Scientist: The target is an AraC effector-binding domain-containing protein from Pseudomonadota, and its site spans helices, strands and loops.

The target sequence is: MKPLIKQVTEFRVAGLAVRTKNCDEFDSSRAKIPALWGTLFATDALNSIPHQPSEPAVFGVYSGYESDASGEYDLTVGALVSAAGHEFSHVAICDGDYLVFEARGAMPAALIQTWGQVWAYFEQHPEQARCYKTDFEQYLGEQAVDVFIGIKKSA

The starting minibinder, of 77 residues, is: MSLKNMSKKEKKKERKRRREEHGVGGIISFLSFQYLTSPEEPFTKEELKELLDFIADPEEVDKFWETLEKTREEIKK

A model of the two together, with the target as the first chain:
């Protein structure tokens, strides 16, 4: 697999956020991510977020990394917005280089396979460093999700 | 790396390593999104165990499934 490198200019996502870590997400008393999505839909929050473009898009944004994938991080789920606001949680996707992994096909298998490709890529390319500033998923449709992994610039 | 030739103890350790070294938040997030937004169940619990076998023990998937079901029921009111 040879993912593309794409330069991303800073943009903003607004929605709902939690701070969690992966090991908590398989513990029913500590898991936060399912309820995050549950609240987003139960409150119809996506329709209430101001400053969305005419064709809205759903994003999942990983930020606030304590360390790396093993530590705490923030997950913001929501929509692209053109301005900051008082309502909802906001996160800015860092300007920089990203590796793009395209998940296409029947879900959830295609996305699970794509995250597996992300993990395999970085294991096979230890010289390629993740920056752990922001990573994100762009939900394009029922059978299409793009995974963007922030990387350090080449030396 | 396949879990196929590992003991139960070895599988548990490797699954934990994968979760701690490689982010699984994206998988959990998408599964939650899909399960909670689909008009019909997009996967069964047994399908979920197969899908998550590489990162989760069956008992951990049982707990995650429980969380999904409770959340879906709360949305339905």
């Amino acid at each position: 697999m040879k993912p593309l490198i794409k330069q991303v200019t800073e943009f903003r996502v607004a929605g709902l956020a939690v701070r969690t870590k992966n090991c908590d997400e398989f513990d029913s008393s500590r898991a936060k991510i399912p309820a995050l999505w549950g609240t987003l839909f139960a409150t119809d929050a996506l329709n209430s977020i101001p400053h969305q473009p005419s064709e809205p898009a759903v994003f999942g944004v990983y930020s606030g990394y304590e360390s790396d994938a093993s530590g705490e991080y923030d997950l913001t789920v929501g929509a692209l917005v053109s301005a900051a606001g008082h309502e909802f949680s906001h996160v800015a996707i860092c300007d920089g280089d990203y590796l793009v992994f395209e998940a296409r096909g029947a879900m959830p298998a295609a996305l699970i396979q794509t995250w597996g490709q992300v993990w395999a890529y970085f294991e096979q390319h230890p010289e390629q460093a993740r920056c752990y500033k922001t990573d994100f998923e762009q939900y394009l449709g029922e059978q299409a999700v793009d995974v963007f992994i922030g990387i350090k610039k080449s030396a | 790396m396949s879990l196929k030739n590992m003991s139960k103890k070895e599988k548990k350790k490797e699954r934990k390593r994968r979760r701690e070294e490689h982010g699984v938040g994206g998988i959990i997030s998408f599964l939650s999104f899909q399960y909670l937004t689909s008009p019909e169940e997009p996967f069964t619990k047994e399908e979920l165990k197969e899908l998550l076998d590489f990162i989760a023990d069956p008992e951990e998937v049982d707990k995650f499934w429980e969380t999904l079901e409770k959340t879906r029921e709360e949305i339905k009111k």

Colleague: All structures and outcomes here are computed by comparing predicted interfaces, not measured. Each mutant is made from the best design so far, the baseline.

Scientist: Binder Phe30, in helix 2, contacts target Met107, Pro108, Leu111, Tyr139 and Val145. Is the F30L mutant predicted to bind more tightly than the baseline?

Colleague: No, predicted binding is weaker. Leucine keeps target Met107, Pro108 and Leu111 but loses Tyr139 and Val145, probably because it lacks the ring's reach.

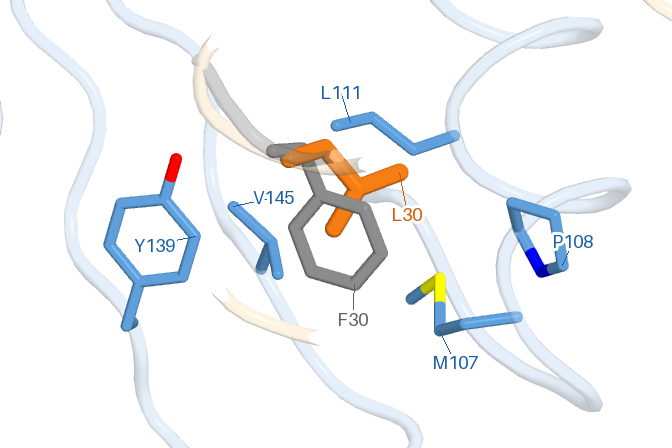
F30L is shown with the old side chain gray, the new one orange, and target Met107, Pro108, Leu111, Tyr139 and Val145 blue. Dashes in these pictures mark polar contacts in a single prediction; the description keeps to bonds found in a majority of the models.

Scientist: Binder Thr37, in helix 2, rests against target Phe41. Which direction does binding move with T37S?

Colleague: Upward in the prediction, so this becomes the baseline. Serine keeps that contact, and binder Leu36 now reaches target Phe41 too. Removing a methyl group may let the helix settle closer.

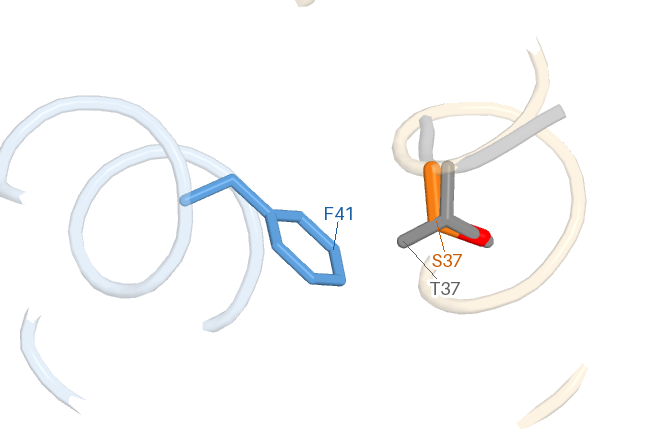
T37S is shown beside target Phe41.

Scientist: Binder His22, in a loop, touches target Trp119 and hydrogen-bonds to Glu123. How would you characterise the outcome of H22P?

Colleague: Essentially unchanged predicted binding, so the baseline stays. Proline only grazes target Asn22, Tyr65, Ala69 and Arg130. New contacts may compensate: binder Met1 meets target Gly116 and Trp119, and binder Glu21 gains a backbone hydrogen bond to target Asn22.

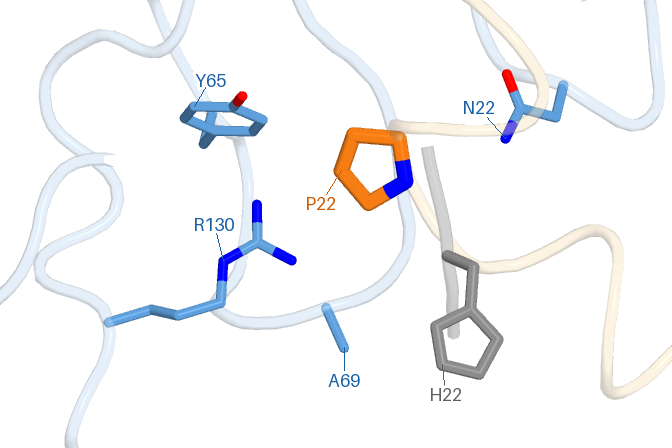
H22P is shown with target Asn22, Tyr65, Ala69 and Arg130, the old binder laid onto the new pose.

Scientist: Binder Leu51, in helix 3, lies against target Pro108, Ala109 and Ile112. How does L51Q alter the interaction?

Colleague: It leaves the modelled interaction about the same and is not kept. Glutamine loses target Pro108 but retains Ala109 and Ile112, suggesting that its methylene groups can partly stand in for leucine.

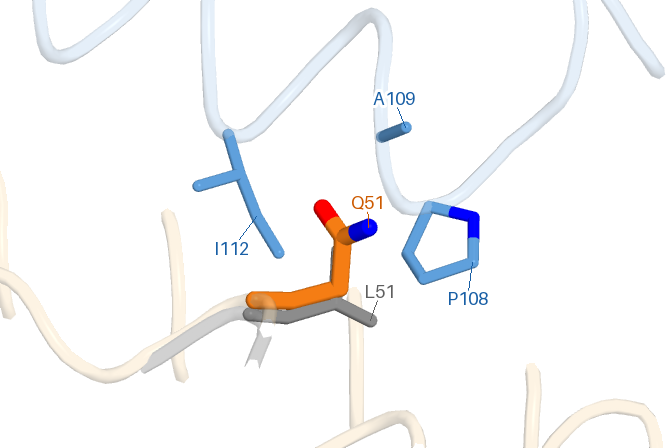
L51Q is shown with target Pro108, Ala109 and Ile112.

Scientist: Back to binder His22, beside target Trp119 and Glu123. Is H22Y expected to bind more tightly than the baseline?

Colleague: No, predicted binding is essentially unchanged, and histidine stays. Tyrosine touches both residues and makes a backbone hydrogen bond to target Asn22, but loses the bond to Glu123. As with proline, that bond appears dispensable.

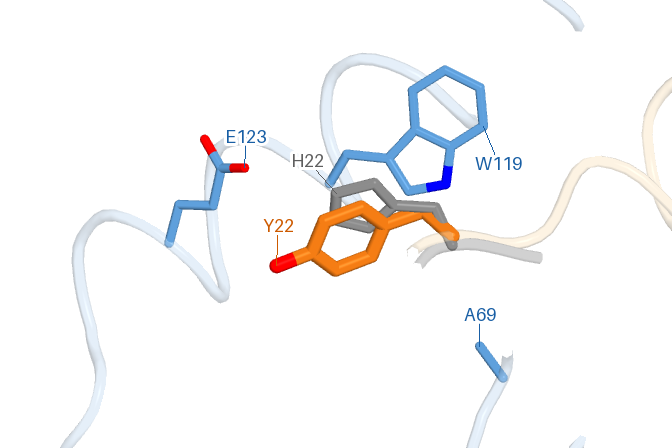
H22Y is shown with target Ala69, Trp119 and Glu123.

Scientist: Binder Thr71, in helix 4, only brushes target Pro34, Ala35 and Gly38. Which way does binding move with T71I?

Colleague: Upward, by prediction, and T71I joins T37S in the baseline. Isoleucine sits against target Pro34, although binder Ile75 loses target Gly38. A larger, nonpolar side chain probably suits the proline ring better than threonine's hydroxyl does.

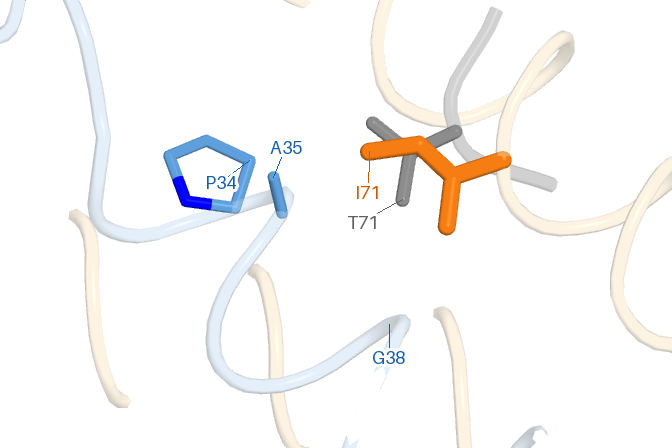
T71I is shown with target Pro34, Ala35 and Gly38.

Scientist: Binder Phe30 reaches from target Met107 and Pro108 to Tyr139 and Val145. Characterise the outcome of F30S.

Colleague: Impaired predicted binding. Serine touches target Leu111 and hydrogen-bonds to Trp115, Glu137 and Tyr139, but gives up the ring's other nonpolar contacts. Together with the leucine mutant, this suggests that filling the pocket matters more than adding polar bonds.

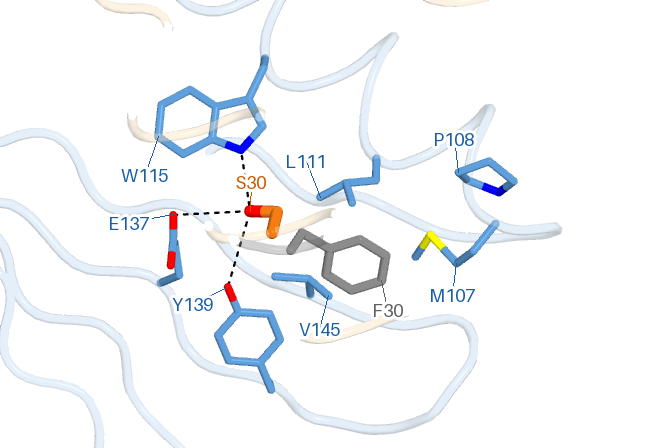
F30S is shown with target Met107, Pro108, Leu111, Trp115, Glu137, Tyr139 and Val145.

Scientist: Binder Glu60, in helix 4, scarcely reaches target Phe26. What does E60P do to the interaction?

Colleague: The computed interaction is diminished. Proline does contact target Phe26, but binder Val24 loses target Trp119, and binder His22 loses the backbone hydrogen bond it makes to target Asn22 in this baseline. Lacking an amide hydrogen, proline may disturb the helix and shift the pose.

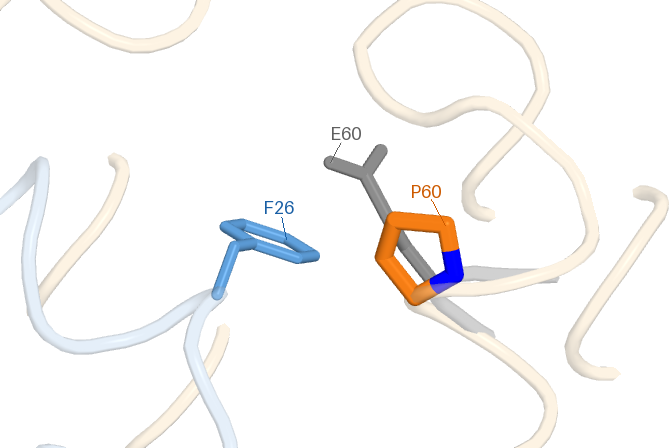
E60P is shown beside target Phe26.

Scientist: Binder Gln34, in helix 2, touches target Met107 and hydrogen-bonds to its backbone. Is Q34I predicted to bind more tightly?

Colleague: No, it is predicted to bind more weakly. Isoleucine contacts target Pro108 instead. Its side chain cannot form a hydrogen bond, and the new nonpolar contact apparently does not repay that loss.

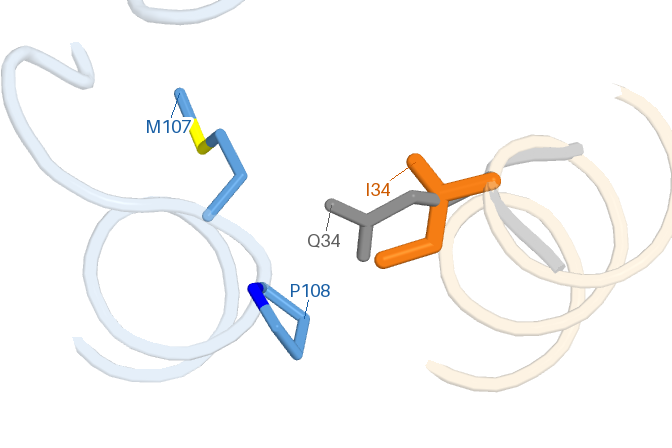
Q34I is shown with target Met107 and Pro108.

Scientist: Binder Ile55, in a loop, leans on target Phe26. Where does binding go with I55R?

Colleague: Downward in the prediction. Arginine leaves target Phe26 and only skims Trp119, which binder Val24 no longer contacts. A long, charged side chain is probably a poor match for this aromatic patch.

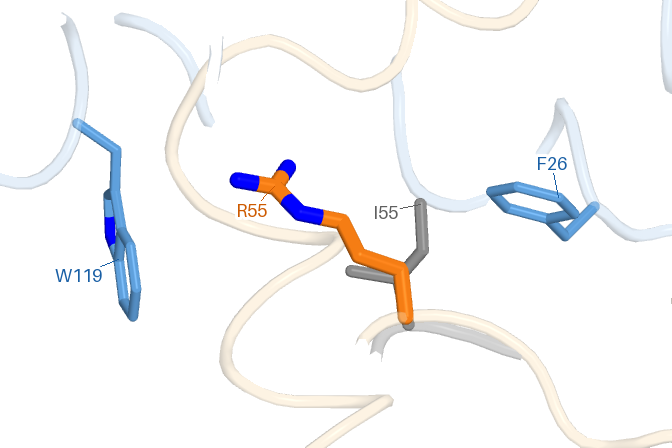
I55R is shown with target Phe26 and Trp119.

Scientist: Binder Leu31, in helix 2, sits against target Pro108. How would you describe the outcome of L31D?

Colleague: Greatly impaired predicted binding. The mutant cannot be placed reliably on the target, so its contacts are unknown. A likely cause is the cost of burying a negative charge against a nonpolar surface.

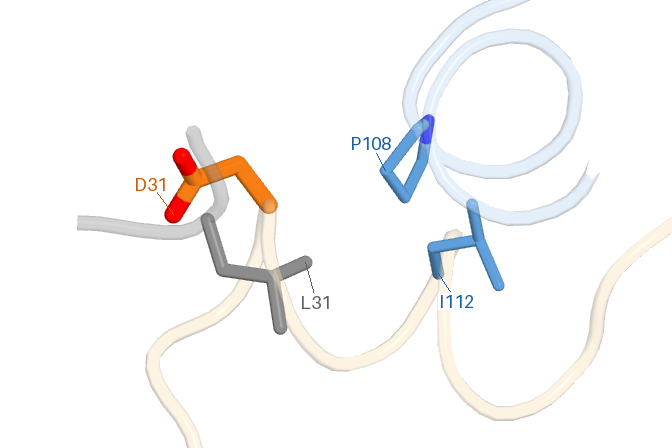
L31D is shown with target Pro108 and Ile112, the mutant laid onto the earlier design's pose.

Scientist: Binder Glu21, in helix 1, makes only glancing contact with target Ala69. How does E21F alter the interaction?

Colleague: The predicted interaction is essentially unaltered, so glutamate stays. Phenylalanine likewise just grazes target Ala69, suggesting a peripheral position. Binder Val24, Ile27 and Phe54 lose target Trp119, and the contacts do not explain why that costs so little.

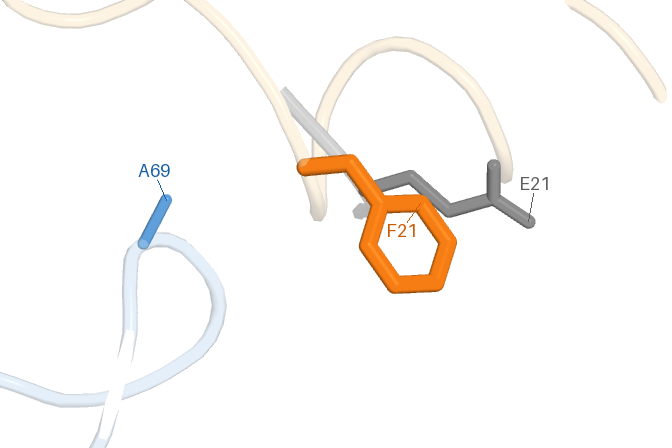
E21F is shown beside target Ala69.

Scientist: Binder Arg19, in helix 1, lies against target Phe26. Is R19F expected to bind more tightly than the baseline?

Colleague: No, modelled binding is weaker. Phenylalanine keeps target Phe26 and adds Asn22 and Cys23. However, binder His22 loses its backbone bond to target Asn22, and binder Ile28 and Ile75 lose target Pro34 and Ala42, respectively. The rigid ring may gain local contact at the expense of the wider fit.

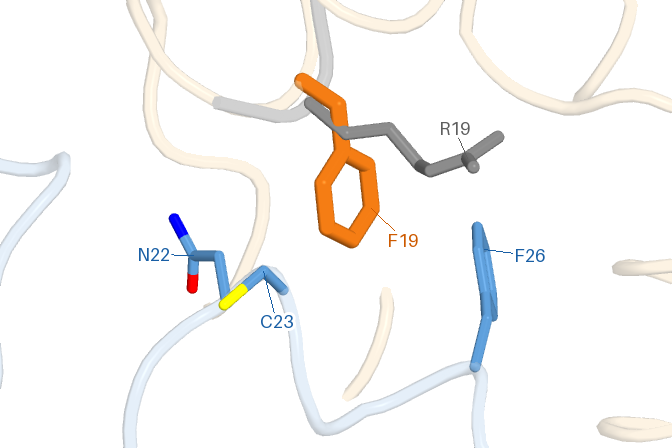
R19F is shown with target Asn22, Cys23 and Phe26.

Scientist: Binder Ile71, in helix 4, contacts target Pro34. Which direction does binding move with I71M?

Colleague: Nowhere; predicted binding stays about flat, and isoleucine remains. Methionine trades target Pro34 for Ala35 and Gly38. Either nonpolar side chain seems able to cover this stretch of target helix.

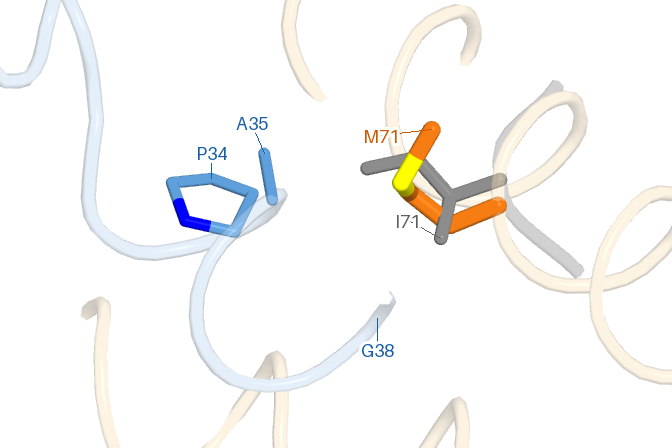
I71M is shown with target Pro34, Ala35 and Gly38.

Scientist: Return to binder Ile55, the loop residue against target Phe26. Characterise the outcome of I55V.

Colleague: Practically unchanged predicted binding, so the baseline stands. Valine preserves the contact with target Phe26 that arginine loses, so a smaller branched, nonpolar residue appears sufficient.

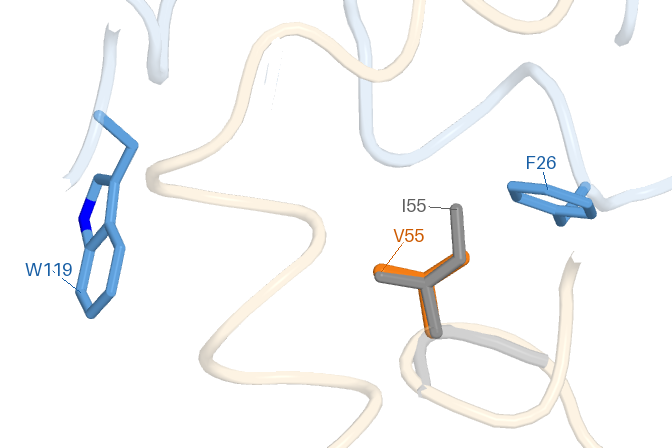
I55V is shown with target Phe26 and Trp119.

Scientist: Binder Ser29, in helix 2, hydrogen-bonds to target Trp37 through both backbone and side chain. How does the S29A substitution alter the interaction?

Colleague: The predicted interaction is greatly diminished. Alanine keeps the backbone bond but has no hydroxyl for the other. That probably leaves a polar group on the target buried without a partner, which can be costly.

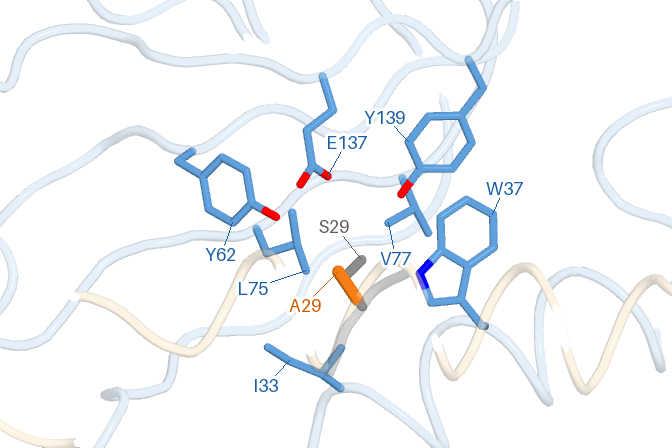
S29A is shown with target Ile33, Trp37, Tyr62, Leu75, Val77, Glu137 and Tyr139.

Scientist: Which design comes out best overall?

Colleague: The one carrying T37S and T71I. It is predicted to bind far better than the start, with a confidently modelled interface.

Its sequence is: MSLKNMSKKEKKKERKRRREEHGVGGIISFLSFQYLSSPEEPFTKEELKELLDFIADPEEVDKFWETLEKIREEIKK

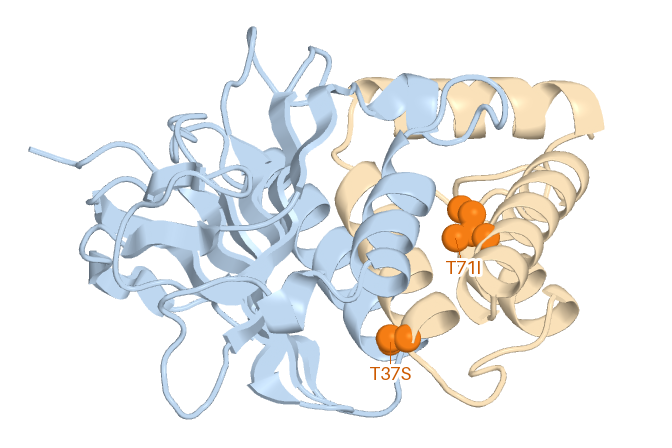
The whole final complex is shown with the target pale blue, the binder pale orange, and the side chains changed by T37S and T71I as orange spheres.

Scientist: What does this target want from a binder?

Colleague: The predictions favor an interface carried by binder helix 2. It needs the Ser29 hydroxyl for target Trp37, the Phe30 ring reaching target Tyr139 and Val145, nonpolar Leu31 against target Pro108, and the Gln34 amide for the backbone of target Met107. At binder position 37, serine is preferred to threonine beside target Phe41.

Around that helix, they favor isoleucine or methionine at binder position 71, near target Pro34, and isoleucine or valine at 55, against target Phe26. Binder positions 21, 22 and 51 tolerate the substitutions tried, without gain.

Above all, they argue against aspartate at binder position 31 and removing the hydroxyl at 29. They also disfavor smaller residues at 30, isoleucine at 34, arginine at 55, proline at 60 and phenylalanine at 19, even where these make new contacts.